The target is the endoribonuclease YoeB from Veillonellaceae: MYKIEYTREFQKDYMKLKQYPSMVRKLKKLINGLYENPFYHAEKLEPKWKNRYSLRINIQHRLVYNVNIDEQKIKLLSCWTHYE

The starting binder is a nanobody: EVQLVESGGGVVQPGGSLRLSCAASGFTLSDSRMYWYRQAAGIERELIASISLSGSTSYVKSVKGRFTISRDNSENTMYLQMNSLRAEDTGLYYCAKREIEIGARPGSEVTSYLYWGQGTLVTVSS

In silico complex, binder last:
């Protein structure tokens, strides 16, 4: 079973997202799914050697994460899309 | 608010059957892996069965072939069909879901824990 970690950038994103209950519910659903299969319905991001993936939270925001198969670790990188 | 309410427990003779229910509210049942645990007096709670988000089932050896976990997504309810009951199946039966927590504690790891229902008592006695 994968160990799921997160970056400080993800934590800052989450503090913004936390204000929106529907997005929190969707994010928790997505994270629960990562324990089952981190690749299911995920878009693999360029460059592919970095093993980064995304899942859509809503029309504006994505959960972005890294998968390390050898260590069985997932690192949550961001969940708030910046448009500035 | 998340709630899990078990029902269907009772007293039954060895070899008998019972069907337990776990009614969920505050979340969609298929969005999380769901579990059945049981606890006999003086023993830690033990996992007995689980059902994945996609519906794949898993059982411990002691109940495999006798117990069946299922769910009804339209009723947001999980079930445990228990057949060929034995005295050692006596205990308090709980349903549970994985709950996750982000940013609540020092460190950089997603904290996960099980959220429990109240339990329903099953007594198998002659």
């Amino acid at each position: 079973m994968y160990k799921i970690e997160y970056t400080r950038e993800f934590q800052k994103d989450y503090m913004k997202l936390k204000q929106y209950p529907s997005m929190v519910r969707k994010l928790k659903k997505l994270i629960n799914g990562l324990y089952e299969n981190p690749f299911y319905h995920a878009e693999k991001l360029e460059p592919k050697w970095k093993n980064r993936y995304s899942l859509r939270i809503n029309i504006q925001h994505r959960l972005v994460y890294n998968v390390n198969i050898d260590e069985q670790k997932i690192k949550l990188l961001s969940c708030w899309t910046h448009y500035e | 608010e998340v709630q899990l309410v078990e029902s269907g427990g009772g007293v039954v003779q060895p070899g008998g059957s019972l069907r337990l229910s776990c009614a969920a509210s505050g979340f969609t049942l298929s969005d999380s892996r769901m579990y059945w645990y049981r606890q006999a007096a003086g023993i830690e709670r033990e996992l007995i069965a689980s059902i994945s988000l996609s519906g794949s089932t898993s059982y411990v050896k002691s109940v495999k072939g006798r117990f069946t976990i299922s769910r009804d997504n339209s009723e947001n309810t999980m079930y445990l069909q228990m057949n060929s009951l034995r005295a050692e199946d006596t205990g308090l039966y709980y349903c549970a879901k994985r709950e996750i927590e982000i940013g609540a504690r020092p460190g950089s790891e997603v904290t996960s824990y099980l959220y429990w229902g109240q339990g329903t008592l099953v007594t198998v006695s002659s």

The site combines a target strand around I4 and Y6 with helices carrying Y14 and the stretch from K28 to E36. The binder's CDR3 pairs with the strand through the backbones of S108 and V110, and rests I100 and I102 against the helices. Binder D31, R33 and E99 form salt bridges with target K29, E36 and K28, respectively.

Residues are numbered sequentially along each chain, without an antibody scheme. All structures here are modeled, so every effect on binding is a prediction. Each step mutates the best design so far, the parent, and is compared with it.

What happens when CDR1 swaps two neighbors, D31S+S32D? The design is predicted to bind worse. Serine still touches target K29 but cannot form the salt bridge, and the relocated aspartate only grazes target N32. Binder E99 and I100 also lose their polar links to target K28. A charge moved by one position apparently cannot do the same job.

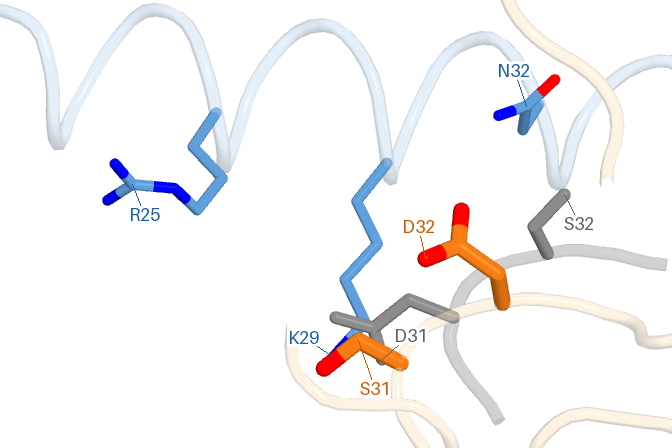
D31S+S32D near target R25, K29 and N32, with old side chains in gray, new ones in orange and the target in blue. Here and below, any dashes link polar atoms that lie close in one sampled model; the text follows the consensus of the predictions, so the two can differ.

How about S32T on its own? It is predicted to be harmless, and the parent stays, as it does after any tie. Threonine adds a methyl group but, like serine, hardly reaches target N32. The backbone hydrogen bond from binder I100 to target K28 disappears at no evident cost.

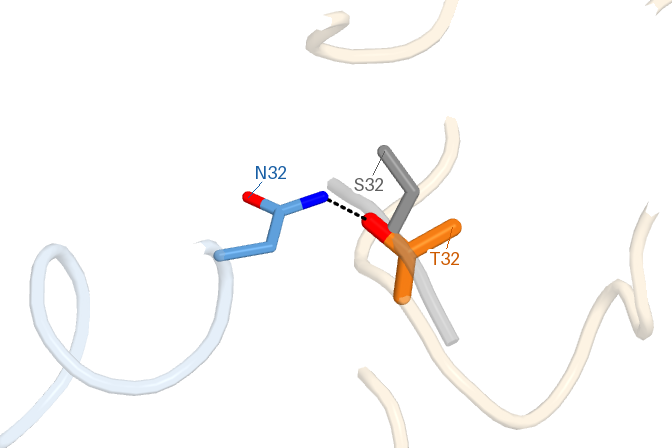
S32T beside target N32.

What do larger side chains do in S32R+V110I? The pair ranks worse. Arginine now lies against target N32, while isoleucine in CDR3 keeps the strand pairing and extends to target L76. These added contacts do not explain the decline, and we cannot assign it to either mutation.

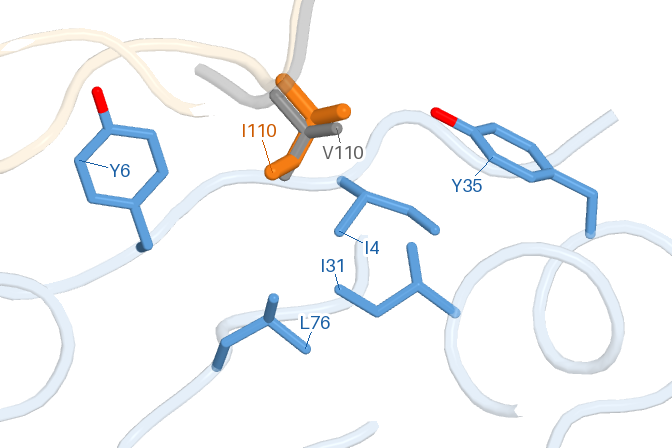
V110I among target I4, Y6, I31, Y35 and L76.

Suppose CDR2 loses bulk and CDR3 gains it, with L53V+G103Y? This is disfavored by the calculation. The shorter valine gives up leucine's contact with target E36. Tyrosine retains glycine's backbone hydrogen bond to target Y6, but its ring finds no steady partner. Lost packing or a less flexible loop could each contribute.

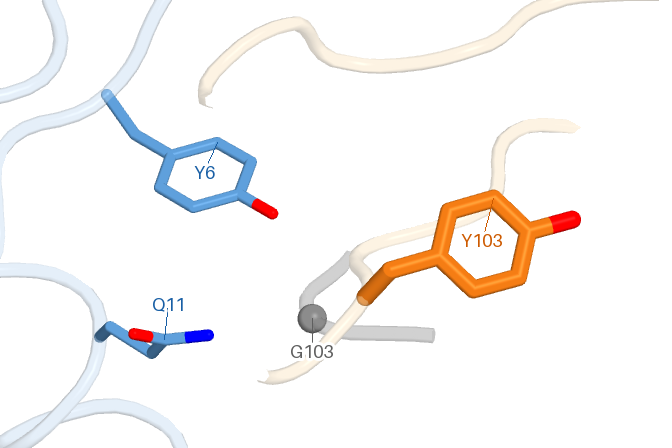
G103Y near target Y6 and Q11.

What does S108R do in CDR3? It is predicted to be helpful and becomes the parent. The backbone still pairs with target Y6, and the longer side chain now also lies along target T7 and R8. That packing seems to outweigh bringing two positive charges together. Elsewhere, binder E109 gains a salt bridge to target K3 as binder E99 loses its bridge to target K28.

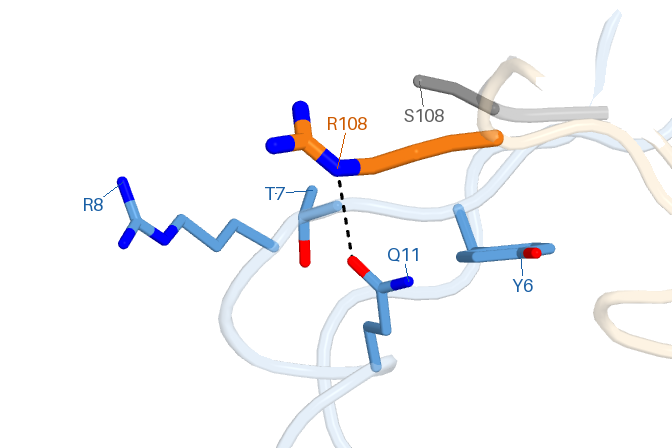
S108R alongside target Y6, T7, R8 and Q11.

With R108 in place, how does I102V+V110F fare? It scores far below the parent. Binder I102 had touched target Y6 and Y14, and V110 target I4 and Y6. The mutant cannot be placed reliably on the target, so there are no new contacts to read. Crowding by the ring or a gap left by valine is plausible, but remains a guess.

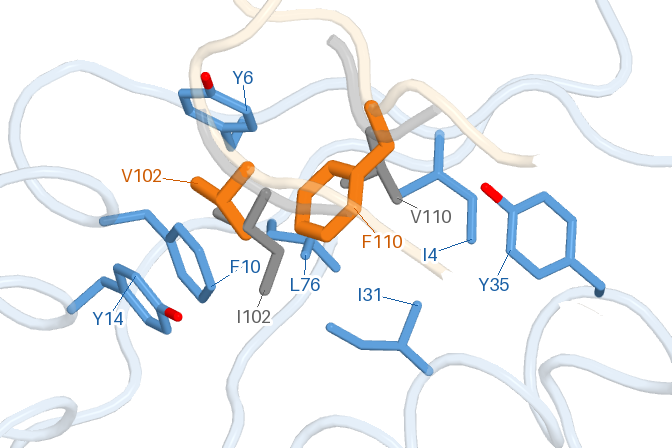
I102V+V110F with target I4, Y6, F10, Y14, I31, Y35 and L76.

What follows from removing a CDR3 charge with E109V? The ranking is essentially unchanged. Valine keeps glutamate's contact with target K3 while losing the salt bridge, which suggests that this bridge contributes little.

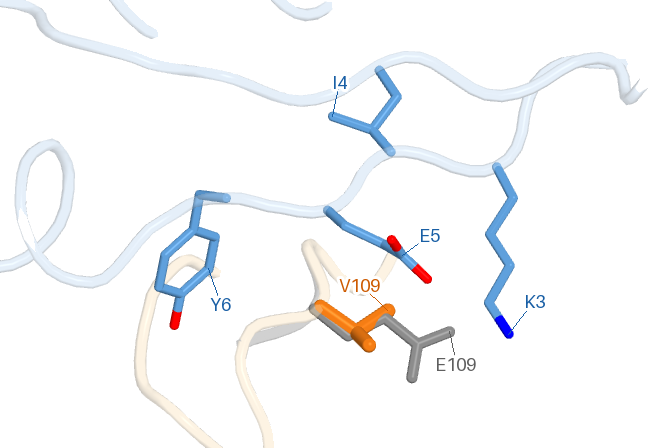
E109V beside target K3, I4, E5 and Y6.

And a leucine each in CDR1 and CDR3, R33L+G107L? The design ties with the parent. Position 33 loses its salt bridge to target E36, and position 107 still only brushes target Y6. Binder S52 picks up a hydrogen bond to that same E36, perhaps compensating.

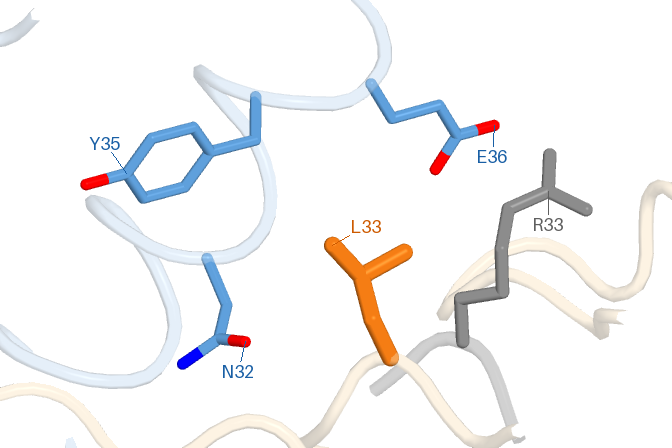
R33L near target N32, Y35 and E36.

Where does R108Y land? About level with the parent, so arginine stays. Tyrosine preserves the backbone pairing, covers target Y6, T7 and R8, and reaches target Q11. Since a neutral ring does as well as arginine, covering this surface probably matters more than carrying a positive charge.

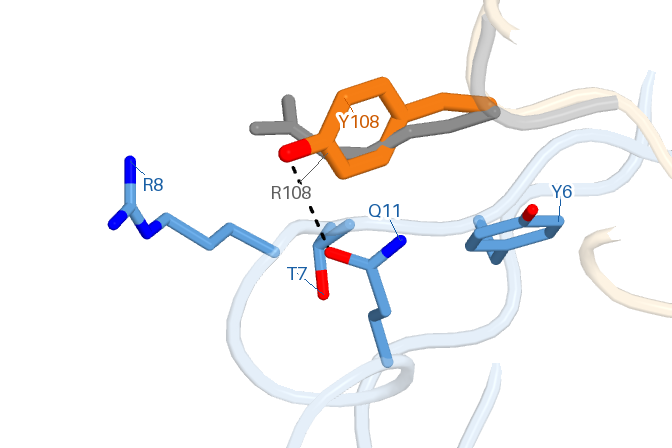
R108Y alongside target Y6, T7, R8 and Q11.

What if one basic residue replaces another in R33K? This is predicted to be harmless. Lysine keeps the charge yet loses the salt bridge to target E36. Meanwhile binder R98 gains a hydrogen bond to the backbone of target N32, and binder E99 regains its bridge to target K28, which may offset the loss.

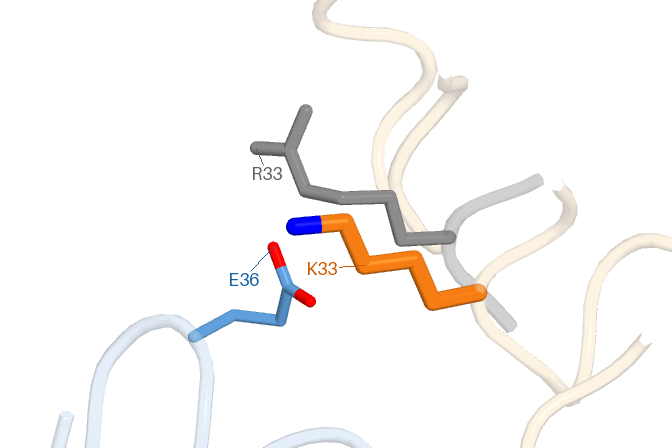
R33K near target E36.

How do two small CDR3 changes, I100V+S112T, compare? They are predicted to bind better, and both pass into the parent. Valine keeps isoleucine's contacts with target K28 and I31, adds target N32 and restores the backbone hydrogen bond to K28. Threonine settles against target Y35, which serine scarcely met. Binder R98 also forms hydrogen bonds to target N32. The loop seems to fit the helix more closely, though the credit belongs to the pair.

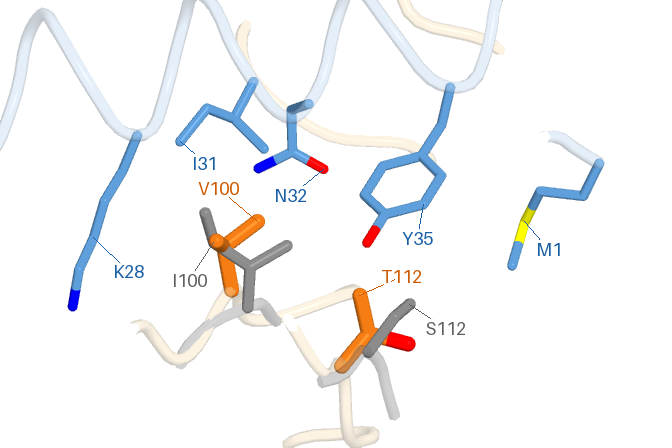
I100V+S112T with target M1, K28, I31, N32 and Y35.

What comes of enlarging CDR2 with S52R+L53Y? It scores below the new parent. Arginine forms a salt bridge with target E36, while tyrosine trades leucine's packing on target N32 and E36 for contact and a hydrogen bond with the backbone of target G33. Leucine's fit may be worth more than the new polar bonds, but the two mutations are not separated.

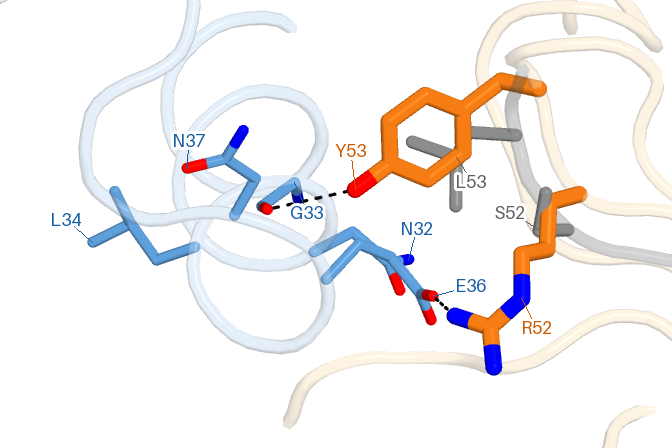
S52R+L53Y near target N32, G33, L34, E36 and N37.

How do neutral polar side chains behave in R108Q+V110T? They are predicted to be very harmful. Both backbones still pair with the strand, but glutamine no longer covers target T7 and R8. Threonine keeps valine's packing and adds hydrogen bonds, including one to target Y35. The lost coverage is one possible cause, and the cost of burying a hydroxyl beside target I4 is another.

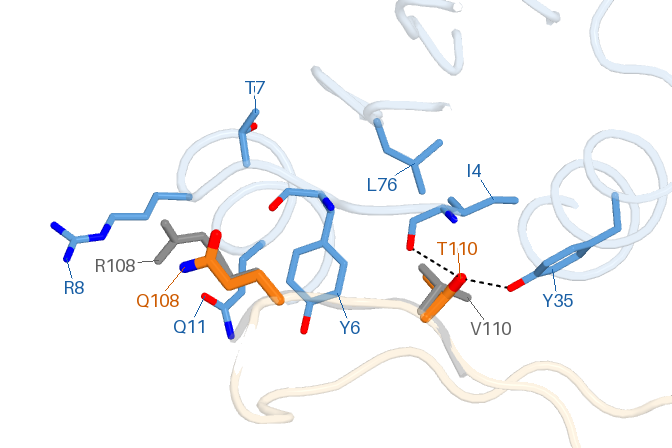
R108Q+V110T with target I4, Y6, T7, R8 and Y35.

What about replacing two arginines, R33L+R108E? The design ranks far worse. Leucine loses the bridge to target E36. Glutamate might be expected to attract target R8, yet it forms no bridge and leaves both T7 and R8. Because R33L was tolerated in an earlier pair, suspicion falls on position 108, although the parent has changed since then.

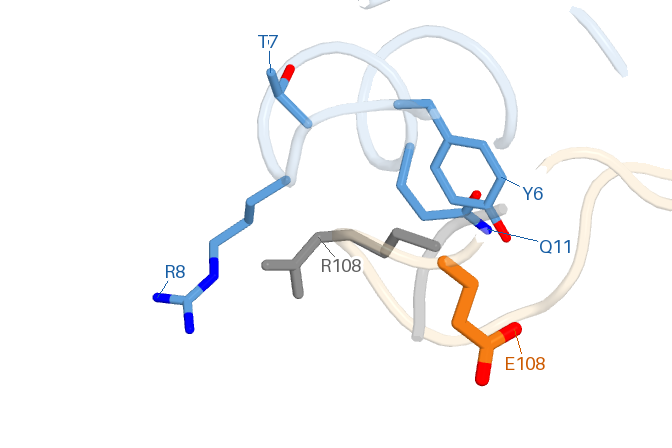
R108E alongside target Y6, T7, R8 and Q11.

What does the charge reversal E109R bring? No appreciable change in rank. Glutamate had rested against target K3, whereas arginine merely skims target I4, E5 and Y6. The interface appears to depend little on this side chain.

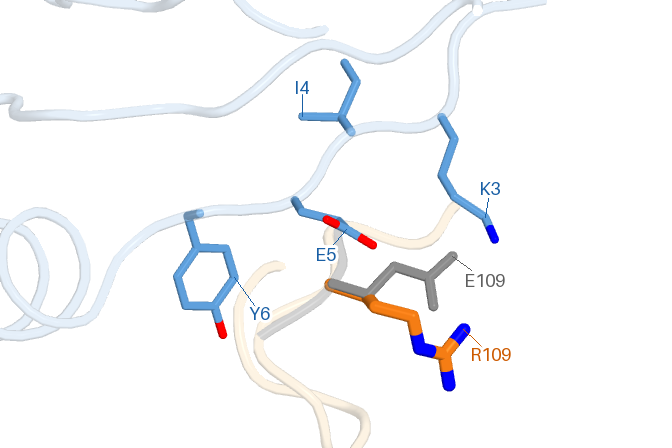
E109R beside target K3, I4, E5 and Y6.

Back in CDR2, how does S52T do? The calculation is indifferent to it. Threonine makes fuller contact with target E36 than serine did, but one methyl against a charged surface residue seems too little to matter.

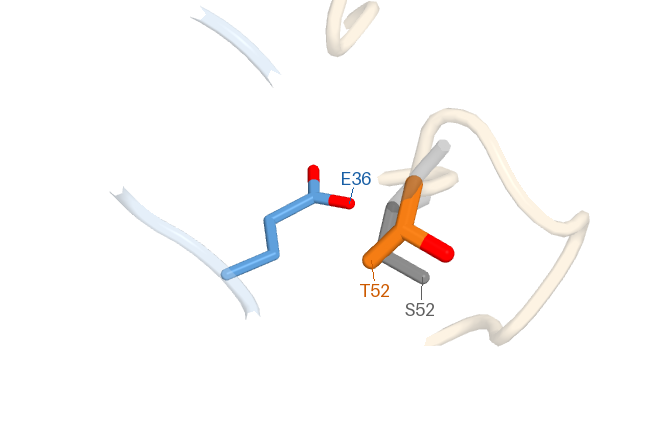
S52T beside target E36.

And a large aromatic in CDR3, E109W? It scores about the same as the parent. Tryptophan keeps the contact with target K3 and spreads over target I4, E5 and K73. Extra contact from this position brings no predicted gain.

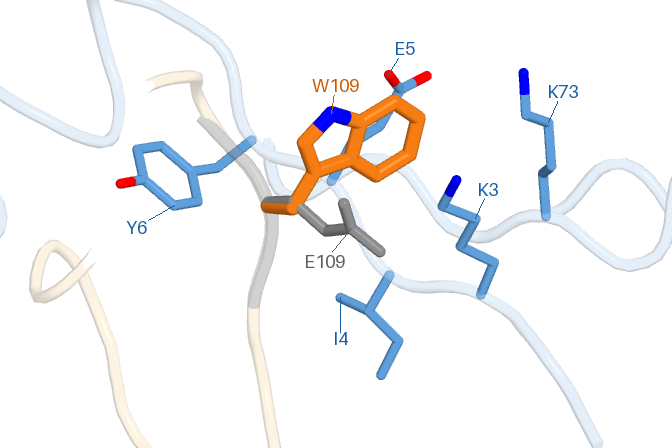
E109W with target K3, I4, E5, Y6 and K73.

What is the effect of R105S+T111I, also in CDR3? The pair is predicted to be harmless. Neither position holds a lasting contact with the target before or after, which probably explains why such different chemistry is tolerated.

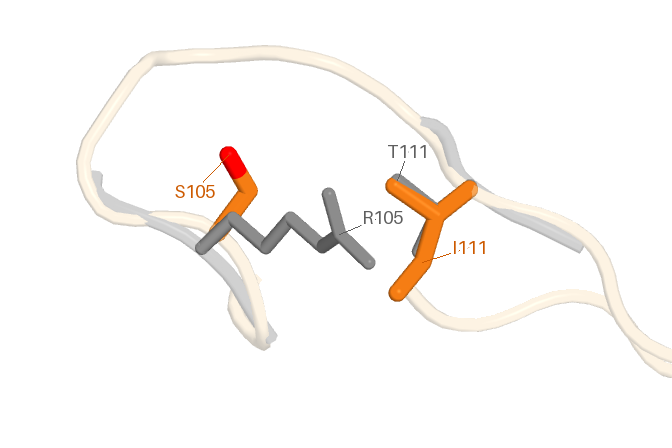
R105S+T111I, with no target residue close enough to be drawn.

How does R98F+E109R turn out? It is favored by the calculation and becomes the parent. Phenylalanine gives up arginine's hydrogen bonds to target N32 and salt bridge to target E36, and sits against target M1 and Y35. Binder V100 now meets Y35 too, while R109 again only skims the strand. E109R alone made no difference on the same parent, so R98F is the likely source of the gain, perhaps because a ring suits methionine and tyrosine neighbors.

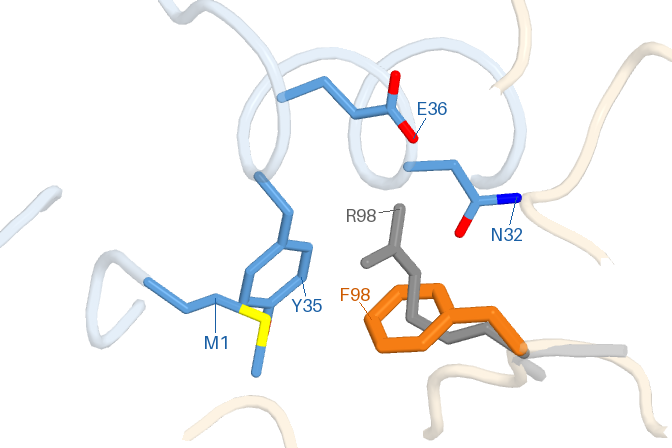
R98F with target M1, N32, Y35 and E36.

The best design carries R98F+I100V+S108R+E109R+S112T. Its interface is modeled with confidence, and it is predicted to bind far better than the start: EVQLVESGGGVVQPGGSLRLSCAASGFTLSDSRMYWYRQAAGIERELIASISLSGSTSYVKSVKGRFTISRDNSENTMYLQMNSLRAEDTGLYYCAKFEVEIGARPGRRVTTYLYWGQGTLVTVSS

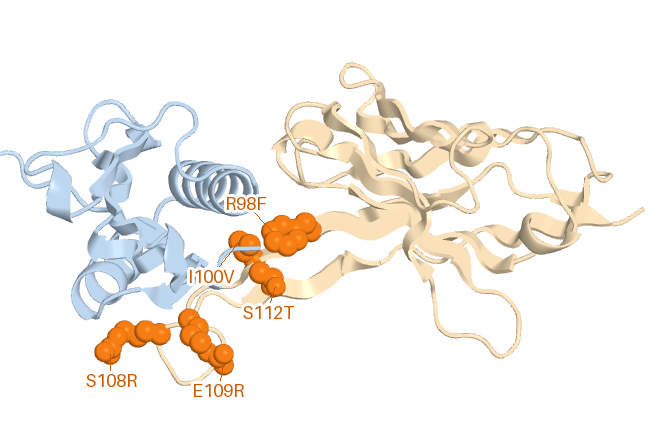
The final complex, with the target in pale blue, the binder in pale orange and side chains that differ from the start as orange spheres.

So what does this target want from a binder? The predictions favor a CDR3 that pairs with target Y6 and I4 through the backbones of binder positions 108 and 110. At 108 they favor a large side chain that covers target T7 and R8, either arginine or tyrosine. Against the helix, they favor phenylalanine at binder 98 with valine at 100 and threonine at 112, the latter two tested only together. All three gather around target Y35.

They also support keeping binder D31 opposite target K29, L53 against target N32 and E36, I102 against target Y6 and Y14, glycine at 103 and valine at 110. Every replacement at these positions ranks worse, though always in the company of another mutation. Binder positions 33, 105, 107 and 111 accept some change, and 109 takes acidic, basic and nonpolar side chains alike.

What the predictions disfavor is giving up the coverage from position 108, as the designs with glutamine or glutamate there do, or disturbing the nonpolar residues that meet the strand. An added salt bridge or hydrogen bond is no guarantee of a better rank, and the gains here come with closer packing around target T7, R8 and Y35.